Scientist: The target is a DUF6980 family protein from Cellvibrionales, possibly just one domain of it: MFNASVKMISNHCCEKMRSNLGTDIAIKYIPKFREYGVLILDGGSSFQEIDFCPWCGSKLPDSLRDEWFEIVFDKMGLDSSDDPGVPENMKSDLWWIQGNID

The starting design is an antibody Fv: VH: EVKLVESGGGLVKPGGSLKLSCAASGFTFSDYFMSWVRQSPEKRLEWVAEVLAKTGFKYYPDTVTGRFTISRDNAKNILYLEMSSLRSEDTAMYYCTRVGTIIPGTDNTAYWGQGTLVTVSA VL: DILLTQSPASLSASVGETVTITCRASENIYKYLAWYQQKQGKSPQLLVYNADKLAEGVPSRFSGSGSDTQFSLKINTLQPEDFGTYYCQHLLGLRYTFGGGTKLEIK

Structure prediction before any mutation:
Amino acid sequence: MFNASVKMISNHCCEKMRSNLGTDIAIKYIPKFREYGVLILDGGSSFQEIDFCPWCGSKLPDSLRDEWFEIVFDKMGLDSSDDPGVPENMKSDLWWIQGNID
Amino acid sequence: EVKLVESGGGLVKPGGSLKLSCAASGFTFSDYFMSWVRQSPEKRLEWVAEVLAKTGFKYYPDTVTGRFTISRDNAKNILYLEMSSLRSEDTAMYYCTRVGTIIPGTDNTAYWGQGTLVTVSA
Amino acid sequence: DILLTQSPASLSASVGETVTITCRASENIYKYLAWYQQKQGKSPQLLVYNADKLAEGVPSRFSGSGSDTQFSLKINTLQPEDFGTYYCQHLLGLRYTFGGGTKLEIK
């Protein structure tokens, strides 16, 4: 039995989502934002956020991108996402996994 | 002047519920992150909830997750803390706080209210 | 959670003395540490944020220093109003913890 305070990491909605992330399939997951998208093939790193899993159809959790920037810019007073003052736990999913979020 | 006034504390039995309120004035309430911090009889301080200003994002420590809910009413300038499944270790003075920010040209001072006492006892 | 250990737990000093209180973090918290003062029967008041920045209205006899895991609060030329309890607090992302406090008493 898992301790109720221990959070499951990288569980994703289904087996196909888990197996296709990090492969040549152009579905991308950004852990620090809890954000899913498809890569835009324009030669850059742009992607378009998706709301549902293309395989199982489940509603994906909302992105935390706006929350991340509100904390970093408005609370911490930093002026870019790559500022050396950004804490290490804010560069991964740790900041929201450890925060017991609603 | 910045003013934070808590209310709603009192005596409650274990397993009970309370809702705390904090009336805010003297600043643009909707611009600031707000939080609750408690102080035990042993004088230990513990943060128990925070809500962001723009997104309304809420988060909690393990000690209260699932039992406490922070909320804000920006139209009334009131911060709330709903507490349920209360335990003797929740006995504390509960402070409403305005979280400091580091935004250029803004007041970055954290402010605390006077507190409201919650006693959980059989 | 990040543990903050304050030293000493209590301290006696005379008016006019200079004292230093320390706070050690169990993990790197960069510069994201604050110091609070609490006088008997009152709520905590912010003294220092971001390790070394004085809050508005705080006398210059207070100074904070340190980074990463080791931090200090120095009070030069103690005044009668400086006696009370001092707490450090970290603000790293979504995590907040407080030190156990340092009680500063008049000798």

How does it sit?

Colleague: All structures and binding outcomes here are computed, not measured. Numbering runs sequentially along each chain; H: and L: mark the antibody's heavy and light chains, and unprefixed residues are the target's.

CDR-H2 lies along the helix bearing Glu67, Glu70, Ile71 and Asp74. Lys75 forms a salt bridge with H:Glu50 and hydrogen bonds with H:Tyr59, L:Tyr96 and the backbone of L:Gly93. H:Tyr60 and its neighbours hold the tail from Gly99 to Asp102, while the light chain covers Pro87 and Trp95.

Scientist: The first candidate is H:L52M+H:I102T+L:L92G. H:Leu52 touches Glu70 and Ile71, H:Ile102 touches Met76 and Gly77, and L:Leu92 rests on Pro87. What happens?

Colleague: Predicted binding is essentially unchanged. H:Met52 also reaches Glu67, and H:Thr102 hydrogen-bonds to the backbone of Phe73, Asp74 and Gly77. However, L:Gly92 gives up Pro87, and L:Tyr96 loses its bond to Lys75. Gains and losses may cancel, and the starting design remains the incumbent.

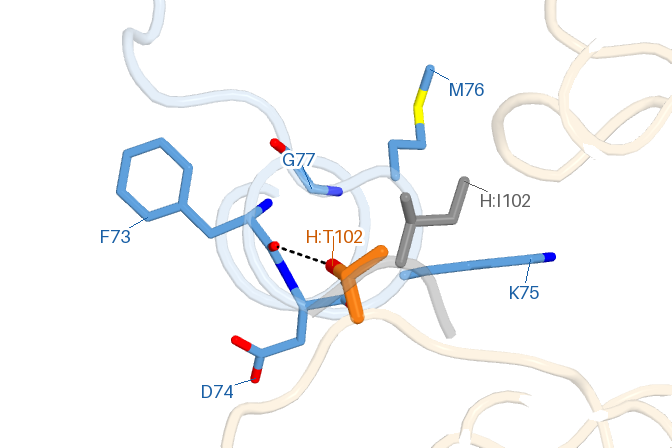
H:I102T beside target residues Phe73 to Gly77, with the old side chain gray, the new one orange and the target blue. Only one of the repeated predictions is pictured each time, with dashes for its possible hydrogen bonds; the discussion ignores those that don't recur across predictions.

Scientist: What about H:F57L? This CDR-H2 phenylalanine lies against Leu64, Glu67, Trp95 and Ile101.

Colleague: The modelled interaction gets stronger, making this the incumbent. Leucine keeps Glu67 and Ile101 but touches less overall, so the contacts don't explain the gain. Perhaps it fits more comfortably than the rigid ring.

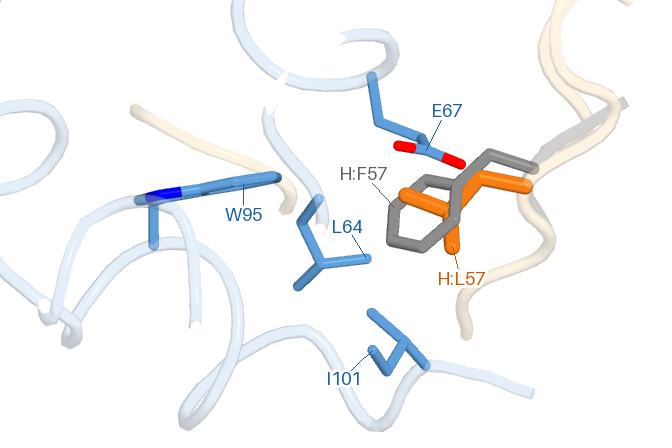
H:F57L with Leu64, Glu67, Trp95 and Ile101.

Scientist: Take H:K54W+H:I103Y+L:G93Q. H:Lys54 contacts Glu70 and forms a salt bridge with Asp74, which H:Ile103 also touches. L:Gly93 grazes Asn89, Met90 and Trp95.

Colleague: Predicted binding is sharply reduced. H:Trp54 lies on Asp66 and Glu70, H:Tyr103 moves to Met76 and Gly77, and L:Gln93 hydrogen-bonds to Asn89. Both heavy-chain positions abandon Asp74, a plausible cost, though added bulk at any of the three sites could contribute.

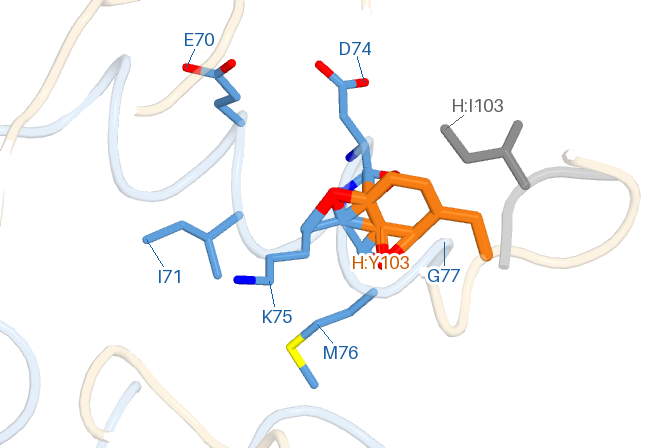
H:I103Y near Asp74, Met76 and Gly77, with the old binder laid onto the new pose.

Scientist: And L:Y30E+L:L94F+L:Y96R? L:Tyr30 touches Pro87 and bonds to the Glu88 backbone, L:Leu94 contacts Ile71, Trp95 and Gly99, and L:Tyr96 hydrogen-bonds to Lys75.

Colleague: That combination is expected to hurt. L:Glu30 keeps Glu88 but loses Pro87, and L:Phe94 meets Ile71, Trp95, Trp96 and Ile101. L:Arg96 puts a positive charge beside Lys75, which also loses its bond to H:Tyr59. Repulsion is a likely contributor.

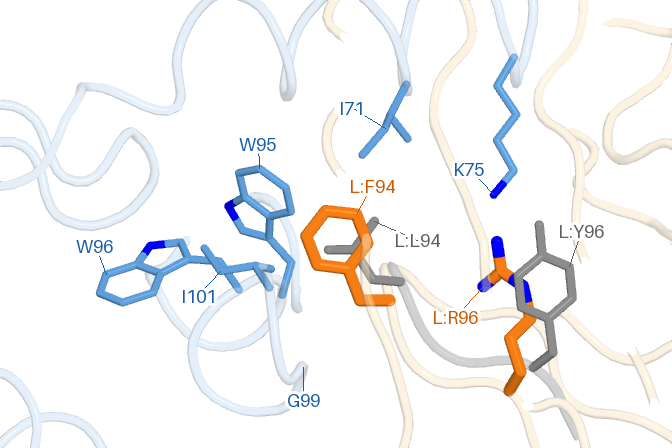
L:L94F and L:Y96R near Ile71, Lys75, Trp95 and Trp96.

Scientist: Next comes H:I102K+L:L91E+L:L94I. H:Ile102 sits against Met76 and Gly77, L:Leu91 against Lys75, and L:Leu94 against Ile71, Trp95 and Gly99.

Colleague: Predicted binding is improved, and all three replacements enter the incumbent. H:Lys102 keeps Gly77 and makes a backbone-to-backbone hydrogen bond with Asp74. L:Ile94 retains Ile71 and Trp95. L:Glu91 only brushes Lys75, though its charge may suit that neighbour. Elsewhere, H:Leu57 meets Trp95 and the L:Gly93 backbone bonds to Lys75. The credit can't be divided among the replacements.

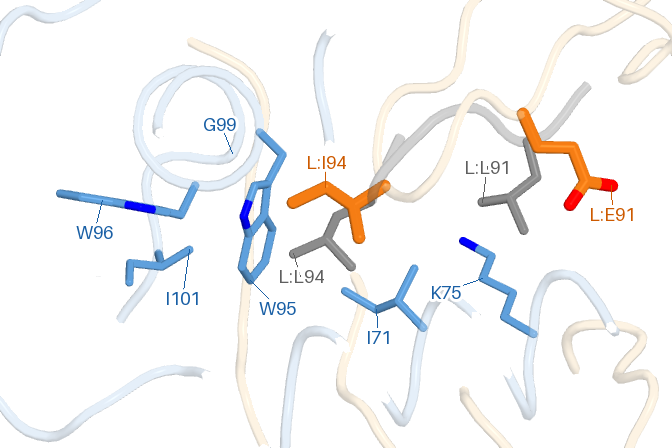
L:L94I and L:L91E near Ile71, Lys75 and Trp95.

Scientist: What does H:V99D do? This CDR-H3 valine has only slight contact with Lys75.

Colleague: The modelled interaction holds about level, so the incumbent stays. Aspartate forms a salt bridge with Lys75, but the bond from L:Gly93 disappears. The lysine may simply be exchanging partners.

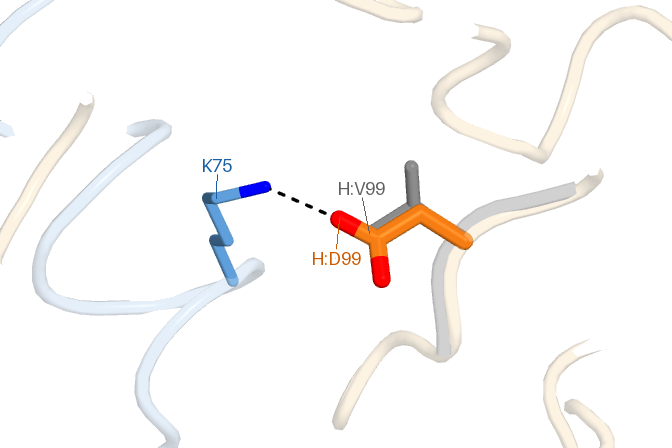
H:V99D beside Lys75.

Scientist: And L:I29V, where the CDR-L1 isoleucine has no lasting contact with the target?

Colleague: It makes little predicted difference and isn't kept. Valine also stays clear of the target, which probably explains the tolerance, although the L:Leu92 backbone gains a bond to Asn89.

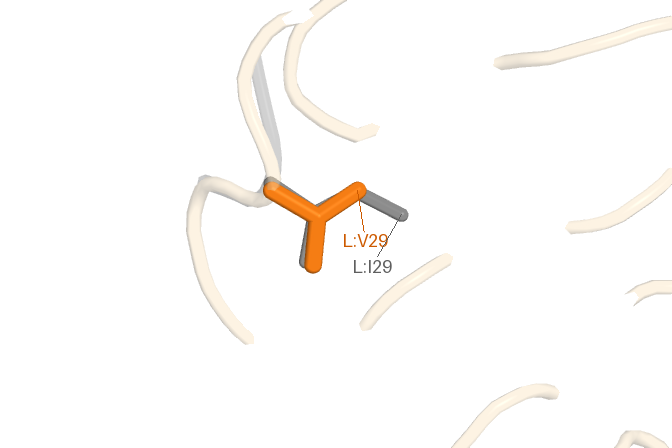
L:I29V, with no target residue close enough to draw.

Scientist: Consider H:E50G+H:L57R+L:Y30L. H:Glu50 pairs with Lys75, H:Leu57 touches Glu67, Trp95 and Ile101, and L:Tyr30 rests on Pro87.

Colleague: Predicted binding stays about the same, as does the incumbent. H:Gly50 loses the salt bridge. H:Arg57 forms one with Glu67 but approaches the positive Arg34, and L:Leu30 shifts to Gly85. Hydrogen bonds from H:Lys58 and H:Tyr60 to Asp102 also go. The new charge pair may offset these losses.

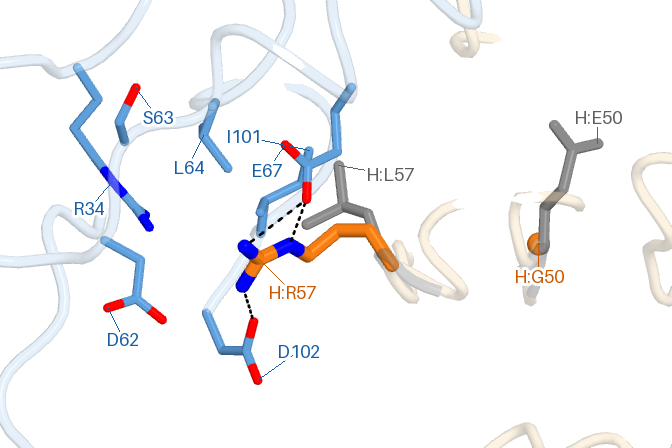
H:L57R and H:E50G, with Arg34, Glu67, Ile101 and Asp102 among the target residues drawn.

Scientist: What about L:Y30L alone, replacing that tyrosine on Pro87?

Colleague: It is expected neither to help nor to hurt, and isn't adopted. Leucine settles against Gly85, as does L:Tyr32. Contact with another part of this loop apparently compensates for leaving Pro87.

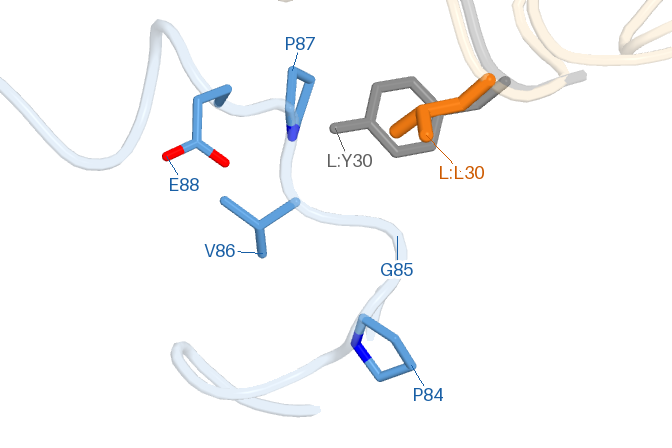
L:Y30L beside the loop from Pro84 to Glu88.

Scientist: How does H:L57I fare? The leucine touches Glu67, Trp95 and Ile101.

Colleague: The modelled interaction gets weaker. Isoleucine keeps Glu67 and Ile101 but misses Trp95, and H:Phe33 loses Asp74. The two side chains are isomers, so shape probably matters: branching next to the backbone may fit poorly here.

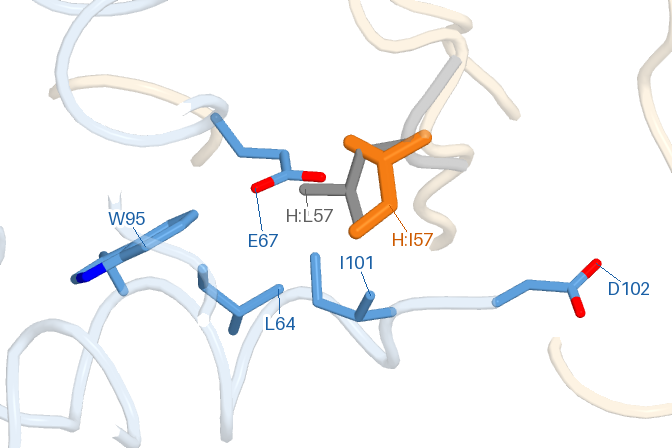
H:L57I with Glu67, Trp95 and Ile101.

Scientist: Now H:F33A+H:A53W+L:R95T. H:Phe33 covers Glu70, Asp74 and Lys75, the H:Ala53 backbone bonds to Glu70, and L:Arg95 touches and hydrogen-bonds to Gln98.

Colleague: There is no real change in predicted binding, so the incumbent stands. H:Ala33 loses contact, while H:Trp53 keeps the backbone bond and covers Asp74 and Lys75. One ring seems to stand in for the other. L:Thr95 only skims Asn89 and Gln98.

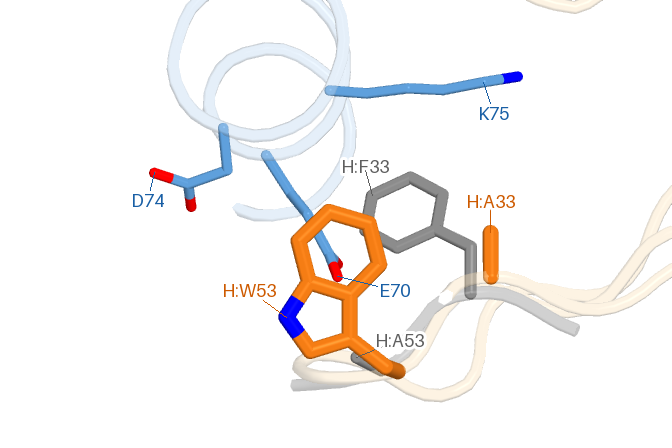
H:A53W and H:F33A beside Glu70, Asp74 and Lys75.

Scientist: And H:F33L+H:L57G+H:V99A? H:Phe33 spans Glu70, Asp74 and Lys75, H:Leu57 meets Glu67, Trp95 and Ile101, and H:Val99 grazes Lys75.

Colleague: Predicted binding is reduced. H:Leu33 retains only Lys75, H:Gly57 scarcely reaches Glu67, and H:Ala99 has no lasting contact. Shrinking all three probably leaves too much surface uncovered, even though H:Tyr59 picks up Trp95.

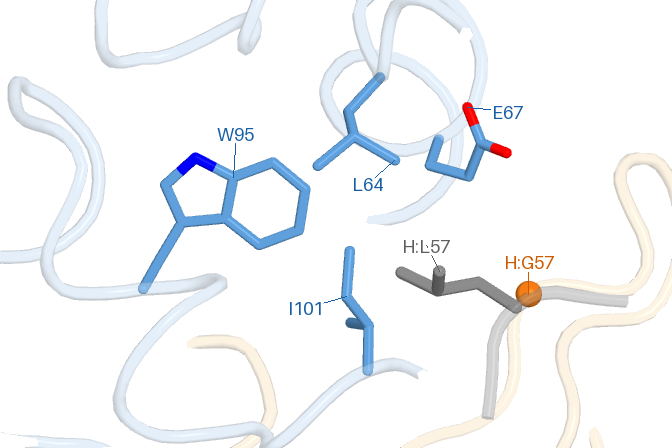
H:L57G with Leu64, Glu67, Trp95 and Ile101.

Scientist: What of L:R95H, replacing the CDR-L3 arginine that bonds to Gln98?

Colleague: The modelled interaction is much the same, and arginine stays. Histidine lies against Gly99 and bonds to its backbone, while H:Tyr60 trades a bond to Asp102 for a backbone bond to Asn100. These look like even exchanges.

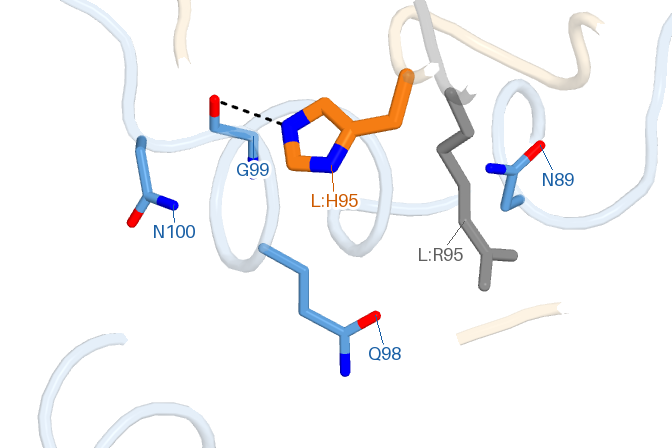
L:R95H near Gln98, Gly99 and Asn100.

Scientist: Take L:Y30D+L:I94L+L:Y96L. L:Tyr30 touches Pro87, L:Ile94 touches Ile71 and Trp95, and L:Tyr96 bonds to Lys75.

Colleague: This is expected to hurt. L:Leu94 keeps those partners and adds Gly99, but L:Asp30 and L:Leu96 lose touch with the target. Lys75 forfeits hydrogen bonds from both L:Tyr96 and L:Gly93, a plausible cause. Like the earlier candidate with L:Y96R, though, this one also puts an acid at L:30 and changes L:94, so the blame is uncertain.

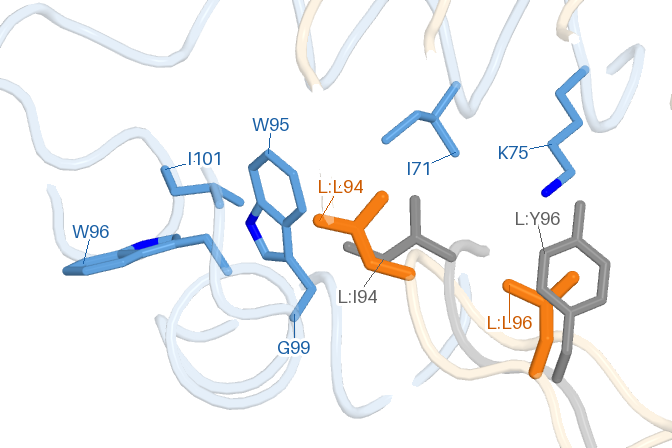
L:I94L and L:Y96L near Ile71, Lys75 and Trp95.

Scientist: What happens with L:Y30F+L:E91D+L:G93N? L:Tyr30 rests on Pro87, L:Glu91 brushes Lys75, and the L:Gly93 backbone bonds to Lys75.

Colleague: The modelled interaction weakens. L:Phe30 only grazes Pro84 and Gly85, the shorter L:Asp91 loses contact, and L:Asn93 no longer bonds to Lys75. L:Tyr32 also loses its bond to Gly85. Glycine may permit a backbone shape that asparagine and glutamine disfavor, but neither replacement appears alone.

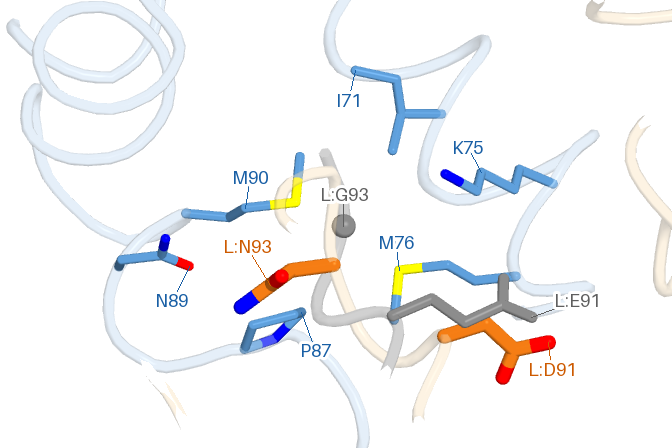
L:G93N and L:E91D near Lys75, Pro87 and Asn89.

Scientist: And L:R95Y, again replacing the arginine against Gln98?

Colleague: Predicted binding hardly moves, and the incumbent remains. Tyrosine makes no lasting target contact. Together with the histidine and threonine candidates, this suggests the Gln98 bond contributes little.

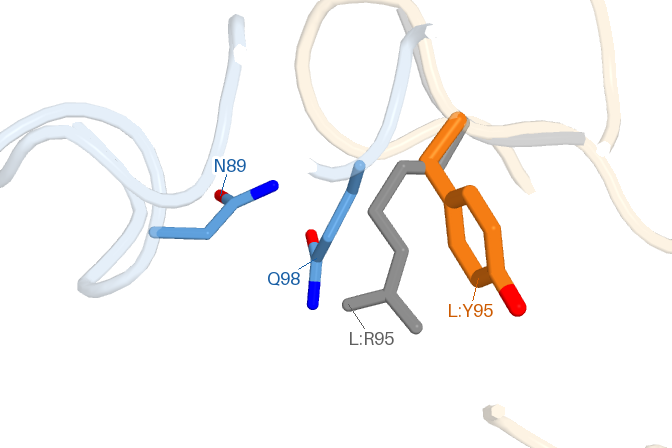
L:R95Y near Asn89 and Gln98.

Scientist: How about L:L92Q, where leucine lies against Pro87?

Colleague: Predicted binding drops. Glutamine keeps Pro87 and bonds to the Gly85 backbone, but L:Tyr30 loses Pro87 and L:Tyr32 loses Met76. The polar side chain may unsettle these neighbours. Glycine here was tolerated in combination, so losing leucine may not be the whole cause.

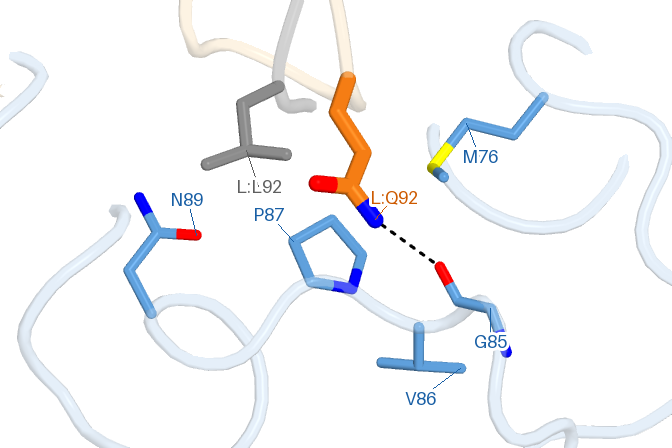
L:L92Q with Met76, Gly85 and Pro87.

Scientist: Consider H:L57R+H:K102I+L:I94L. H:Leu57 touches Glu67, Trp95 and Ile101, H:Lys102 touches Gly77 and bonds to the Asp74 backbone, and L:Ile94 meets Ile71 and Trp95.

Colleague: The modelled interaction gets weaker. H:Arg57 again pairs with Glu67 while nearing Arg34, H:Ile102 bonds to the Lys75 backbone instead, and L:Leu94 adds Ile101. Asp74 also loses H:Phe33 and H:Ile103. Since H:Arg57 was tolerated in another combination, undoing two of the retained replacements may contribute.

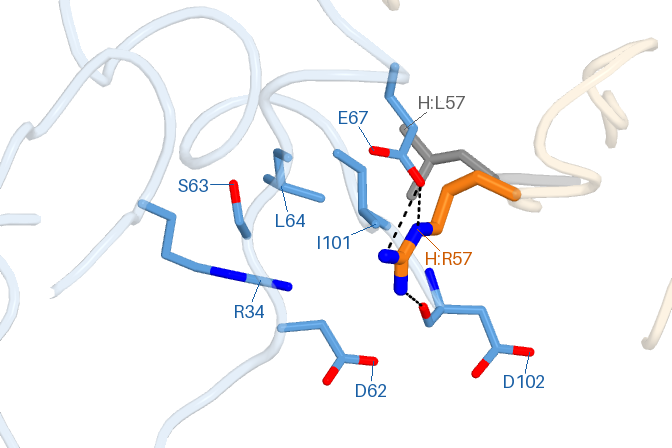
H:L57R with Arg34, Glu67, Ile101 and Asp102.

Scientist: Which design is best overall?

Colleague: The one carrying H:F57L+H:I102K+L:L91E+L:L94I. Its predicted binding is greatly improved over the start, and its interface is modelled with confidence.

Its sequence is: VH: EVKLVESGGGLVKPGGSLKLSCAASGFTFSDYFMSWVRQSPEKRLEWVAEVLAKTGLKYYPDTVTGRFTISRDNAKNILYLEMSSLRSEDTAMYYCTRVGTKIPGTDNTAYWGQGTLVTVSA VL: DILLTQSPASLSASVGETVTITCRASENIYKYLAWYQQKQGKSPQLLVYNADKLAEGVPSRFSGSGSDTQFSLKINTLQPEDFGTYYCQHELGIRYTFGGGTKLEIK

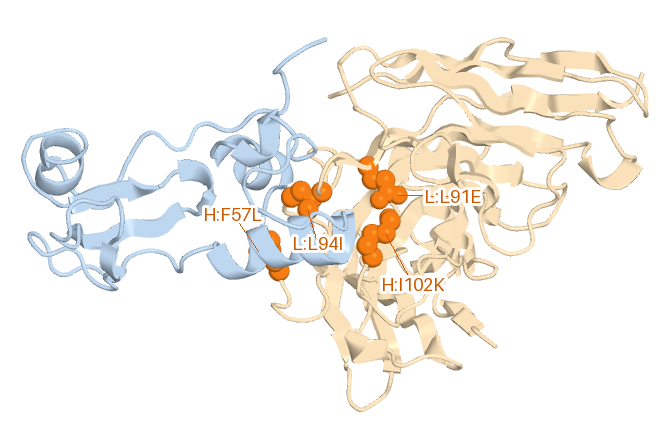
The whole final complex, with the target pale blue, the binder pale orange and side chains that differ from the start as orange spheres.

Scientist: So what does this target want from a binder?

Colleague: The predictions favor close coverage of the helix from Glu67 to Lys75. That means H:Lys54 pairing with Asp74, an aromatic ring at H:33 or perhaps H:53, and polar partners for Lys75, including L:Tyr96 and the L:Gly93 backbone. Much of that evidence comes from combined replacements. CDR-H2 hydrogen bonds to Glu70 and the H:Tyr60 hold on the tail complete the modelled interface.

They also favor aliphatic side chains around Trp95: leucine at H:57, over phenylalanine or isoleucine, and isoleucine at L:94, together with H:Lys102 and L:Glu91. Leucine suits L:92 beside Pro87 better than glutamine does, whereas L:95 accepts varied side chains and L:29 accepts valine.

The predictions argue against placing positive charge beside Lys75, leaving Asp74 uncovered, or shrinking several contacting side chains together. An added hydrogen bond or salt bridge is not expected to help much if it displaces existing contacts.